# Side-chain swaps in an antibody Fv modelled against an XRE-family helix-turn-helix domain

An arginine projecting from a target helix, paired with a light-chain glutamate, was the most distinctive residue of the starting site. The target was the XRE-family helix-turn-helix domain of a DNA-binding transcriptional regulator from Pseudoxanthomonas. All structures were computer models, and all binding effects were predicted from them rather than measured.

Target sequence: MVKVSDTLGKRLLQARSASGMTQGELAEAVGITQPSYSALERDISKSTSKIGSLARLLGVDAYWLETGEGAMRRSGLSEALTDYALPPETRRILHSLGKMTERKRKALLELISYSE

Starting Fv: VH: EVQLQESGPSLVKPSQTLSLTCSVTGDSITYYSNSWIRKFPGNKLEYMGYINHYGETYYHPSLKSRISITRDTSKNQYYLQLNSVTTEDTATYYCASNGSGVWGAGTTVTVSS VL: DIVLTQSPATLSVTPGDSVSLSCRASQSVYEELHWYQQKSHESPRLLIKYADILESGIPSRFSGSGSGTDFTLSINSVETEDFGMYFCQQSQESTSTFGGGTKLEIK

Predicted structure:
């Protein structure tokens, strides 16, 4: 019962491989250098303040990415919400939030919260 | 397990559009970046482009003016469209799932009058 | 474009021999280098990903090493099923490229 390769770096590599993003693209999107990002994937750097941004860009659950616990992807977050009779613009917002960078997502969520 | 299968015509005339379909089973195409690769006569491989898990695309610069990769998540399929083909586009075309490392069996397309 | 140069172009061996195949990149690709096997009339099969990670289901006689510009695929005690073409691929850039291949053939 040996858990080989269950590290933040390995989970990052798994998620990035699935996403098709290069190290350079991902590093630029979260505002770090490619060597700094590479160090995370190689387990030279053990942590980062960018977990939330990385998880969103890679389309994975942030808790799983940080800890290895739970599922890599929440099953159909956008799909589960669209299965319910939500207004069309609400479904588009939720879907778009799942595909946005952290910066765009945060801005949009702030906008939604002010519309009360 | 993920399985991929290419389908489409085996013969296309010059100047026409080549259209291929990749049918995927075993996992949702939204879980992976999905690619098209071709192998020319003489065993040279060319990475043509991909559609990522969000549906965003990347194309090889030499093909960018002629290529389109799209998907239909409800059918779990993704597609290659290559416009204005010439005999130089004769190749075996593969679809591949980056995250799973799995390739389709390939389909040979000949561009000839 | 990053050019990958594979050598030798052909490698003739007897089953049981151990061999090394070389892939050299024209600029650093970090560990973003992958190895595939392709036999006649078959699709490529991923062997090694990210320089040294063995793909699930691939025999342990295959291994990879290297980083930056110089990479090696090693096969310890070649079996008859191992003959065929071997390609390296870089994914450091979105414009991914392949090497020209090494043919592993029976002596």
């Amino acid at each position: 019962m040996v858990k080989v390769s269950d590290t933040l770096g390995k989970r990052l590599l798994q998620a990035r491989s699935a996403s098709g993003m290069t190290q350079g693209e991902l590093a630029e999107a979260v505002g770090i250098t490619q060597p700094s990002y590479s160090a995370l994937e190689r387990d030279i750097s053990k942590s980062t303040s960018k977990i939330g941004s990385l998880a969103r860009l890679l389309g994975v659950d942030a808790y799983w990415l940080e800890t290895g616990e739970g599922a890599m992807r929440r099953s159909g977050l956008s799909e589960a919400l669209t299965d319910y009779a939500l207004p069309p613009e609400t479904r588009r917002i939720l879907h778009s939030l799942g595909k946005m960078t952290e910066r765009k997502r945060k801005a949009l969520l702030e906008l939604i919260s002010y519309s009360e | 397990e993920v399985q991929l299968q290419e389908s489409g015509p085996s013969l296309v005339k010059p100047s026409q559009t080549l259209s291929l379909t990749c049918s995927v089973t075993g996992d949702s195409i939204t879980y992976y970046s999905n690619s098209w690769i071709r192998k020319f006569p003489g065993n040279k491989l060319e990475y043509m482009g991909y559609i990522n898990h969000y549906g965003e695309t990347y194309y090889h610069p030499s093909l960018k003016s002629r290529i389109s990769i799209t998907r239909d998540t409800s059918k779990n399929q993704y597609y290659l469209q290559l416009n204005s083909v010439t005999t130089e586009d004769t190749a075996t075309y593969y679809c591949a799932s980056n995250g799973s490392g799995v390739w389709g069996a390939g389909t040979t397309v000949t561009v000839s009058s | 474009d990053i050019v990958l140069t594979q050598s030798p172009a052909t490698l003739s061996v007897t089953p049981g021999d151990s061999v090394s195949l070389s892939c050299r990149a024209s600029q650093s690709v970090y560990e973003e280098l992958h190895w595939y096997q392709q036999k006649s009339h078959e699709s490529p099969r991923l062997l090694i990903k990210y320089a040294d990670i063995l793909e699930s289901g691939i025999p342990s006689r295959f291994s990879g090493s290297g980083s930056g510009t110089d990479f090696t695929l090693s096969i310890n005690s070649v079996e008859t099923e191992d003959f065929g073409m071997y390609f390296c691929q870089q994914s450091q850039e979105s414009t991914s490229t392949f090497g020209g291949g090494t043919k592993l053939e029976i002596k």

The prefixes H: and L: mark the binder's heavy and light chains, numbered sequentially, and unprefixed residues belong to the target. Each mutant was compared with the parent sequence, the best design up to that point.

## H:S33A and L:S94K

H:Ser33 in CDR-H1 made a backbone-to-backbone hydrogen bond with Ala18, and L:Ser94 in CDR-L3 hydrogen-bonded to Glu25. With both swapped, predicted binding was stronger, and the mutant became the parent sequence. Alanine kept the backbone bond and rested against Ser19, while lysine formed a salt bridge with Glu25. Charge pairing plausibly helped, but neither swap was tested alone.

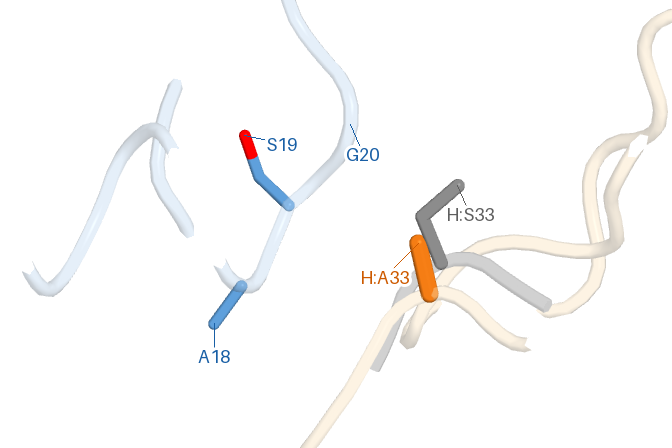
H:S33A is shown near Ala18, Ser19 and Gly20, with the old side chain gray, the new one orange and target residues blue. Each close-up shows one of several predicted models, with close polar atoms joined by dashes; the text counts only contacts that most of the models share.

## L:Y50M

L:Tyr50 in CDR-L2 lay against Leu13 and Ser17. Methionine left predicted binding about the same and was not kept. It preserved the Leu13 contact, lost Ser17 and bonded to Arg42 through its backbone. A flexible hydrophobic chain could apparently stand in for the ring.

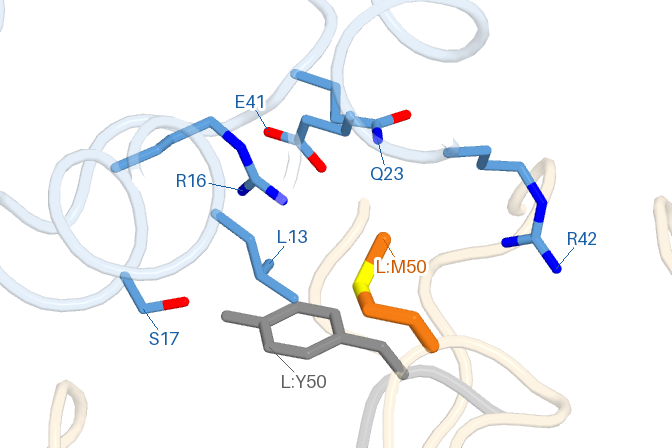
L:Y50M is shown with Leu13, Arg16, Ser17 and Arg42.

## H:Y32G, H:Y54R and L:Y30D

H:Tyr32 in CDR-H1 grazed Ala18, H:Tyr54 in CDR-H2 hydrogen-bonded to the Arg56 backbone, and L:Tyr30 in CDR-L1 leaned on Gln34 and Pro35. Replacing all three was predicted to impair binding severely, and the mutant was discarded. It could not be placed reliably on the target. Lost aromatic surface, a looser loop or the new charges could each have contributed.

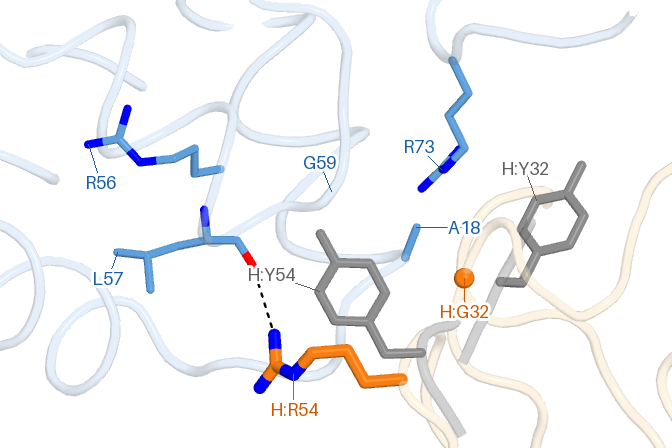
H:Y54R and H:Y32G are shown with Ala18, Arg56, Leu57 and Arg73.

## H:H53N

H:His53 in CDR-H2 contacted Ser19 and Leu58 and hydrogen-bonded to the Leu58 backbone. Predicted binding was weaker with asparagine, so histidine stayed. The smaller amide lost the bond and only brushed Ser19, Leu58 and Gly59, suggesting that it filled this space less well than the ring.

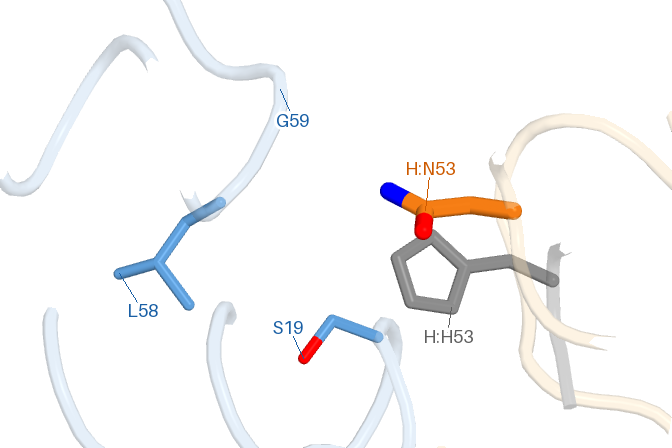
H:H53N is shown beside Ser19, Leu58 and Gly59.

## L:S91P

L:Ser91 in CDR-L3 had only marginal contact with Thr22. Proline gave far weaker predicted binding and was rejected. No dependable model of the complex emerged. Proline restricts the backbone and removes its amide hydrogen, so it may have distorted the loop that presented L:Gln92 and L:Lys94.

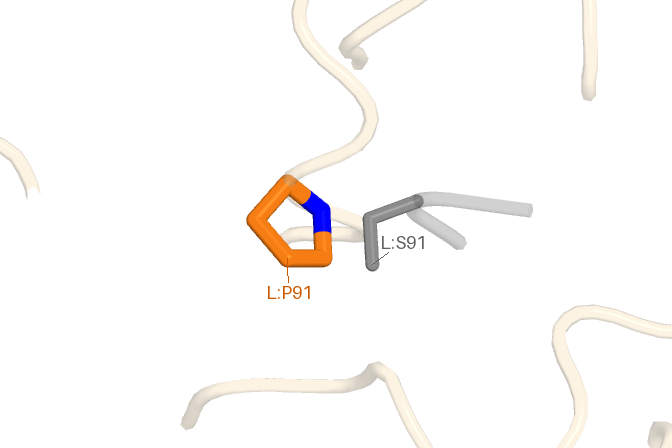
L:S91P is shown with no target residue close enough to be drawn.

## H:Y54A

This swap removed the CDR-H2 tyrosine that bonded to the Arg56 backbone. It was predicted to improve binding and entered the parent sequence. Alanine made no lasting contact itself, but H:Ala33 now nestled against Ala18. Removing the ring may have let the heavy chain seat better, outweighing the lost bond.

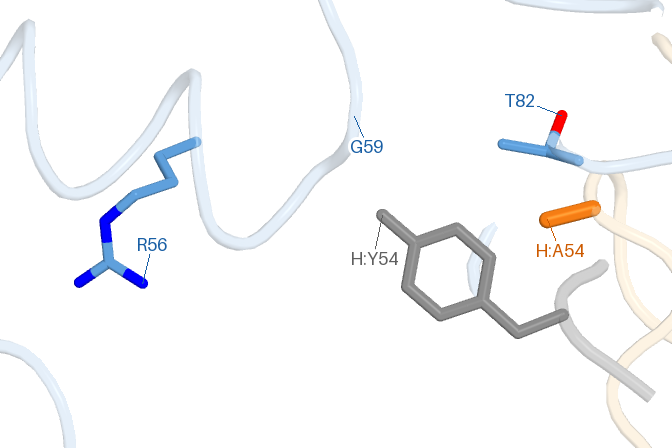
H:Y54A is shown near Arg56, Gly59 and Thr82.

## H:Y31K, H:A33Y and H:Y50T

In CDR-H1, H:Tyr31 skimmed Ala18 and Arg73, and H:Ala33 sat against Ala18, bonded backbone to backbone. H:Tyr50 in CDR-H2 covered Gly20 and hydrogen-bonded to its backbone. Predicted binding was much weaker for the triple mutant, which was dropped. Its placement was too uncertain to interpret. Crowding at Ala18, loss of the Gly20 bond and repulsion between lysine and Arg73 were all possible causes.

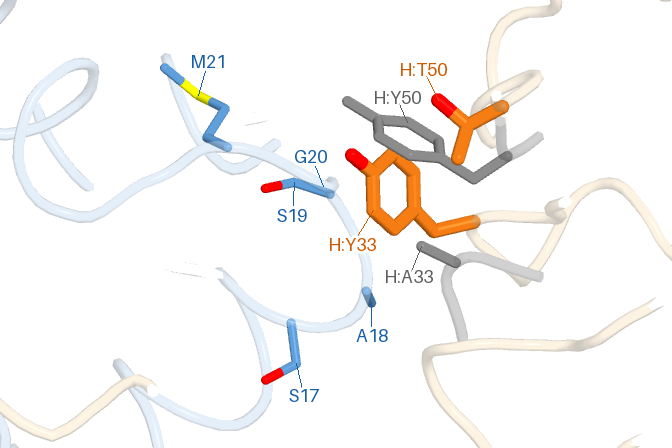
H:A33Y and H:Y50T are shown along Ser17, Ala18, Ser19, Gly20 and Met21.

## H:A54F

H:Ala54 in CDR-H2 had no persistent target contact. Phenylalanine was predicted to impair binding and was not adopted. The ring reached Gly59, but the binder moved and H:Ala33 lost its packing against Ala18. Together with the tyrosine result, this suggested that bulk here interfered with seating elsewhere.

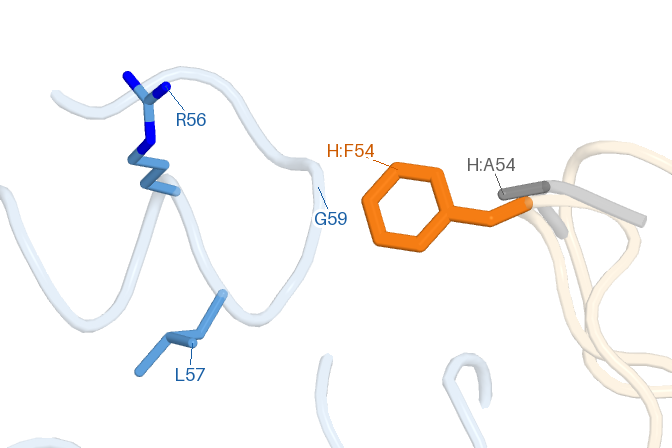
H:A54F is shown near Arg56, Leu57 and Gly59, with the old binder laid onto the new pose.

## L:Q92E

L:Gln92 in CDR-L3 hydrogen-bonded to Gln34. With glutamate, predicted binding was far weaker, and the parent sequence was retained. The bond survived, and L:Lys94 even gained one to the Gly20 backbone, so the contacts did not explain the loss. One possibility was the cost of partly burying a charge against a neutral partner.

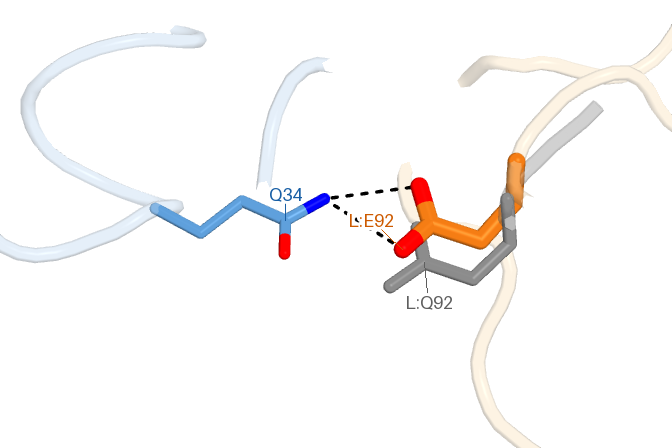
L:Q92E is shown opposite Gln34.

## H:Y31H, L:D52N and L:T95P

H:Tyr31 lightly touched Ala18 and Arg73, L:Asp52 in CDR-L2 formed a salt bridge with Arg42, and L:Thr95 in CDR-L3 had no regular partner. Together the swaps gave stronger predicted binding, and all three were carried forward.

The binder settled differently, with histidine against Arg73 and bonded to it through its own backbone. Neither new light-chain residue held a target contact. L:Tyr50 gained a bond to Ser17, H:His53 met Gly59, H:Ala33 moved its packing from Ala18 to Ser19, and H:Asn52 let go of Ser19. The new fit may have offset the lost salt bridge, but no single swap could be credited.

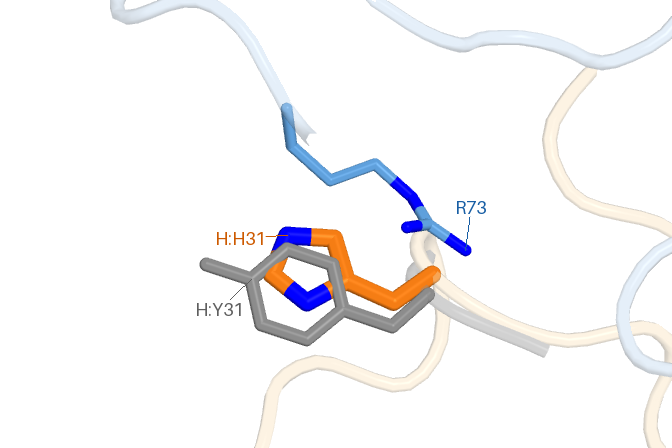
H:Y31H is shown beside Arg73, with the old binder laid onto the new pose.

## L:S96F

L:Ser96 in CDR-L3 did not consistently reach the target. Predicted binding was essentially unchanged with phenylalanine, and serine stayed. The ring reached Thr22, but covering this small polar residue seemed to add little.

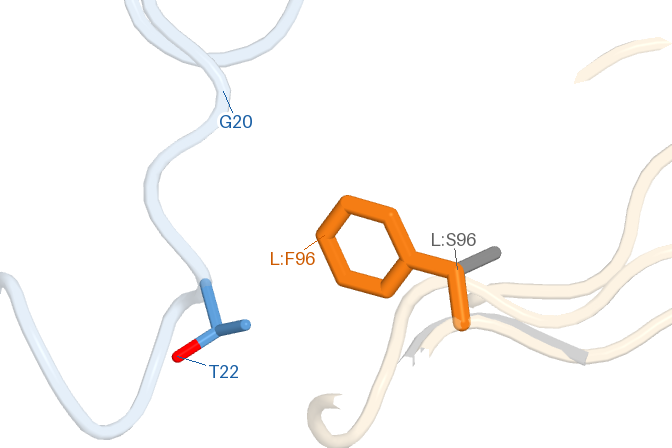
L:S96F is shown near Gly20 and Thr22.

## H:A54F and L:Q92E

In the updated parent sequence, H:Ala54 still lacked a partner and L:Gln92 still bonded to Gln34. The double swap was predicted to impair binding and was set aside. Phenylalanine met Leu57 and Gly59, and glutamate kept the bond. H:His53 shifted from Gly59 toward Ser19 and Leu58, while L:Tyr30 left Gln34. Each swap had been unfavorable alone, so either or both could have been responsible.

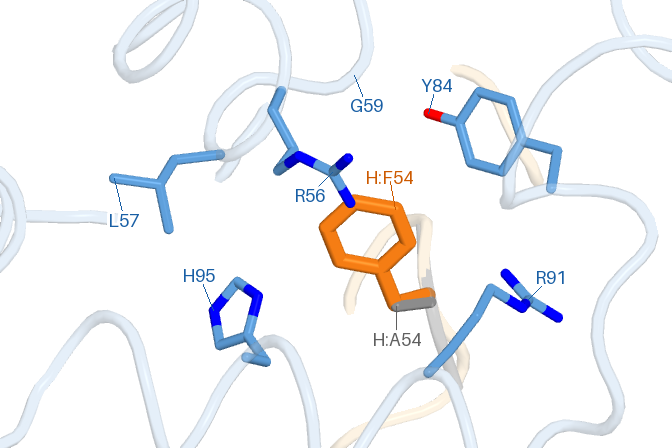
H:A54F is shown with Arg56, Leu57, Gly59 and Tyr84, with the old binder laid onto the new pose.

## H:A54F, L:I53M and L:Q92E

The same pair was combined with a swap at L:Ile53, a CDR-L2 residue at the edge of Leu13. Predicted binding was weaker than for the parent sequence, which was retained. Methionine made fuller contact with Leu13, glutamate held Gln34, and phenylalanine only skimmed Arg56, Leu57 and Gly59. Any benefit from methionine was evidently too small to offset the other swaps.

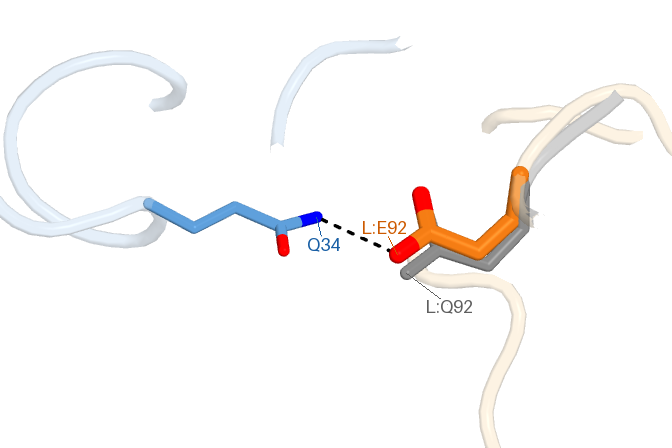
L:Q92E from the triple mutant is shown with Gln34.

## L:Q92E and L:S96F

Both swaps lay in CDR-L3, where L:Gln92 bonded to Gln34 and L:Ser96 had no stable contact. The mutant had weaker predicted binding and was not kept. Glutamate preserved the bond and phenylalanine reached Thr22, while L:Tyr50 lost its packing against Ser17. Because L:S96F alone had been neutral, glutamate was the likelier cause.

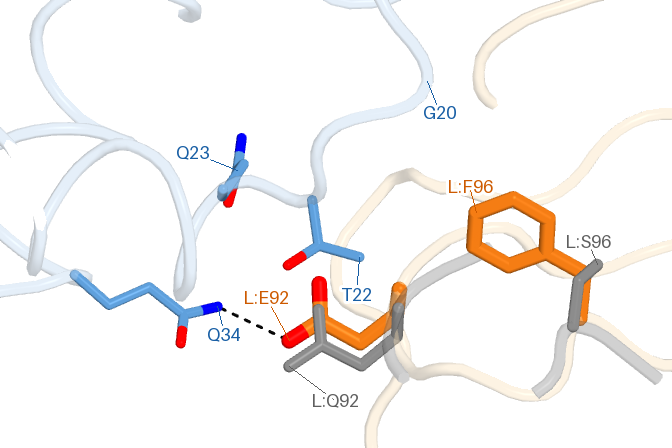
L:Q92E and L:S96F are shown with Gly20, Thr22, Gln23 and Gln34.

## L:E93S

L:Glu93 in CDR-L3 made glancing contact with Thr22. Serine had no appreciable effect on predicted binding and was not adopted. It formed no regular contact. Elsewhere, H:His31 released Arg73, while H:Asn52 and H:His53 gained bonds to the backbone of Ser19 and Ala18, respectively. The glutamate appeared dispensable.

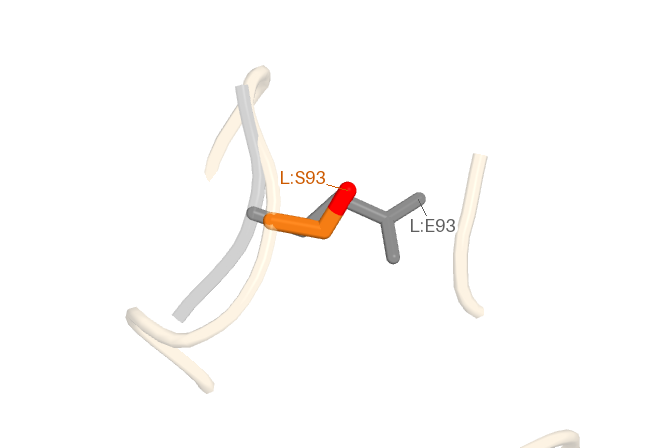
L:E93S is shown with no target residue within drawing range.

## L:Y50L

L:Tyr50 lay against Leu13 and Ser17 and now also hydrogen-bonded to Ser17. Predicted binding was comparable with leucine, so tyrosine remained. Like methionine, leucine kept Leu13 and bonded to Arg42 through its backbone. The binder repositioned, giving up Arg73 and regaining H:Asn52 contacts with Ser19. Hydrophobic cover of Leu13, common to all three residues, probably mattered more than the hydroxyl.

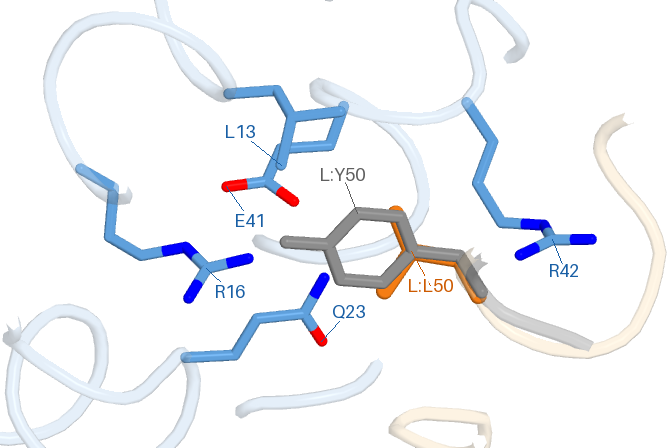
L:Y50L is shown with Leu13, Arg16 and Arg42, with the old binder laid onto the new pose.

## L:E32Y

L:Glu32 in CDR-L1 formed the salt bridge with Arg16 and lay against Gln23, close to the like-charged Glu41. Tyrosine was predicted to impair binding greatly and was rejected. The mutant had no credible docked arrangement. Losing the charge pair and forcing a ring into this polar site probably outweighed any relief of repulsion from Glu41.

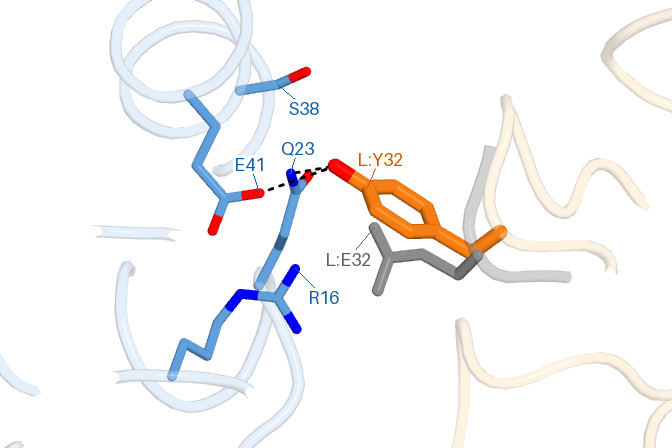
L:E32Y is shown among Arg16, Gln23, Ser38 and Glu41.

## H:A54F and L:Y30G

H:Ala54 had no fixed partner, whereas L:Tyr30 rested on Gln34. Predicted binding was weaker after both swaps, and neither was kept. Phenylalanine touched Leu57, and glycine made no lasting contact. L:Gln92 lost its bond to Gln34 and L:Glu32 its packing against Gln23. The tyrosine may have supported these neighbors, although H:A54F alone could have accounted for the outcome.

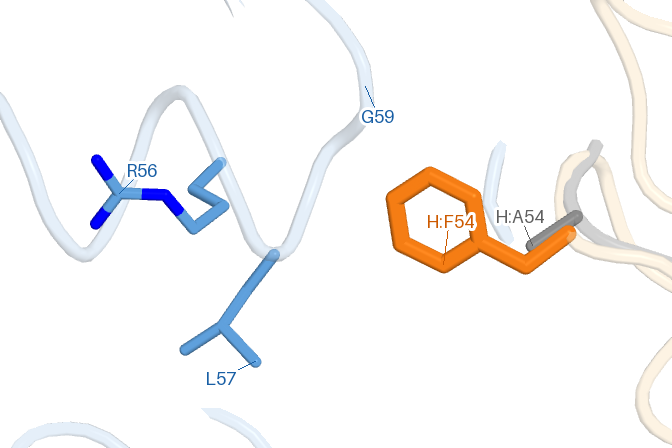
H:A54F is shown near Arg56, Leu57 and Gly59.

## Final design and preferences of the site

The best design carried H:Y31H, H:S33A, H:Y54A, L:D52N, L:S94K and L:T95P. Its predicted binding was far stronger than that of the starting Fv, and its interface was modelled with confidence.

Final Fv: VH: EVQLQESGPSLVKPSQTLSLTCSVTGDSITHYANSWIRKFPGNKLEYMGYINHAGETYYHPSLKSRISITRDTSKNQYYLQLNSVTTEDTATYYCASNGSGVWGAGTTVTVSS VL: DIVLTQSPATLSVTPGDSVSLSCRASQSVYEELHWYQQKSHESPRLLIKYANILESGIPSRFSGSGSGTDFTLSINSVETEDFGMYFCQQSQEKPSTFGGGTKLEIK

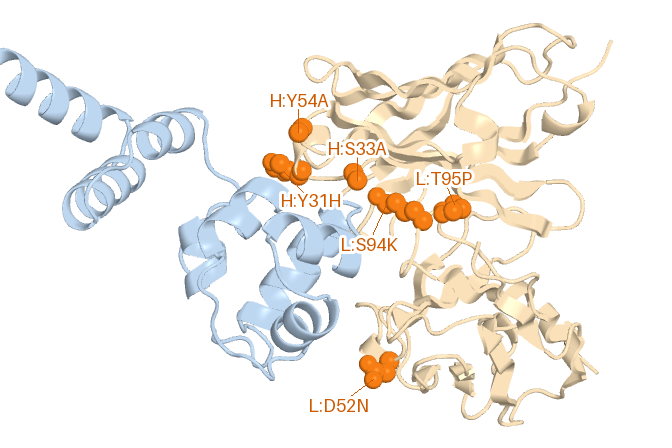
The whole final complex is shown with the target pale blue, the binder pale orange and side chains that differ from the start as orange spheres.

On the light chain, the predictions favored an acid, L:Glu32, facing Arg16, and a neutral amide, L:Gln92, facing Gln34 alongside the L:Tyr30 ring. L:Lys94 complemented Glu25, although its benefit was not isolated. Leu13 suited a sizeable hydrophobic side chain, with tyrosine, methionine and leucine about equal at L:50.

The heavy chain largely recognized the backbone from Ser17 to Gly20, through H:Gly99 in CDR-H3, the small H:Ala33 and the hydrogen-bonding H:Tyr50. Near Leu58 and Gly59, the predictions preferred histidine to asparagine at H:53 and alanine to an aromatic ring at H:54. H:His31 met Arg73, but that contact could be exchanged for others at little predicted cost.

The predictions argued against tyrosine at L:32, proline at L:91, a negative charge at L:92 and bulk at H:54. They favored matched charges and a close fit to the target backbone over added contact for its own sake.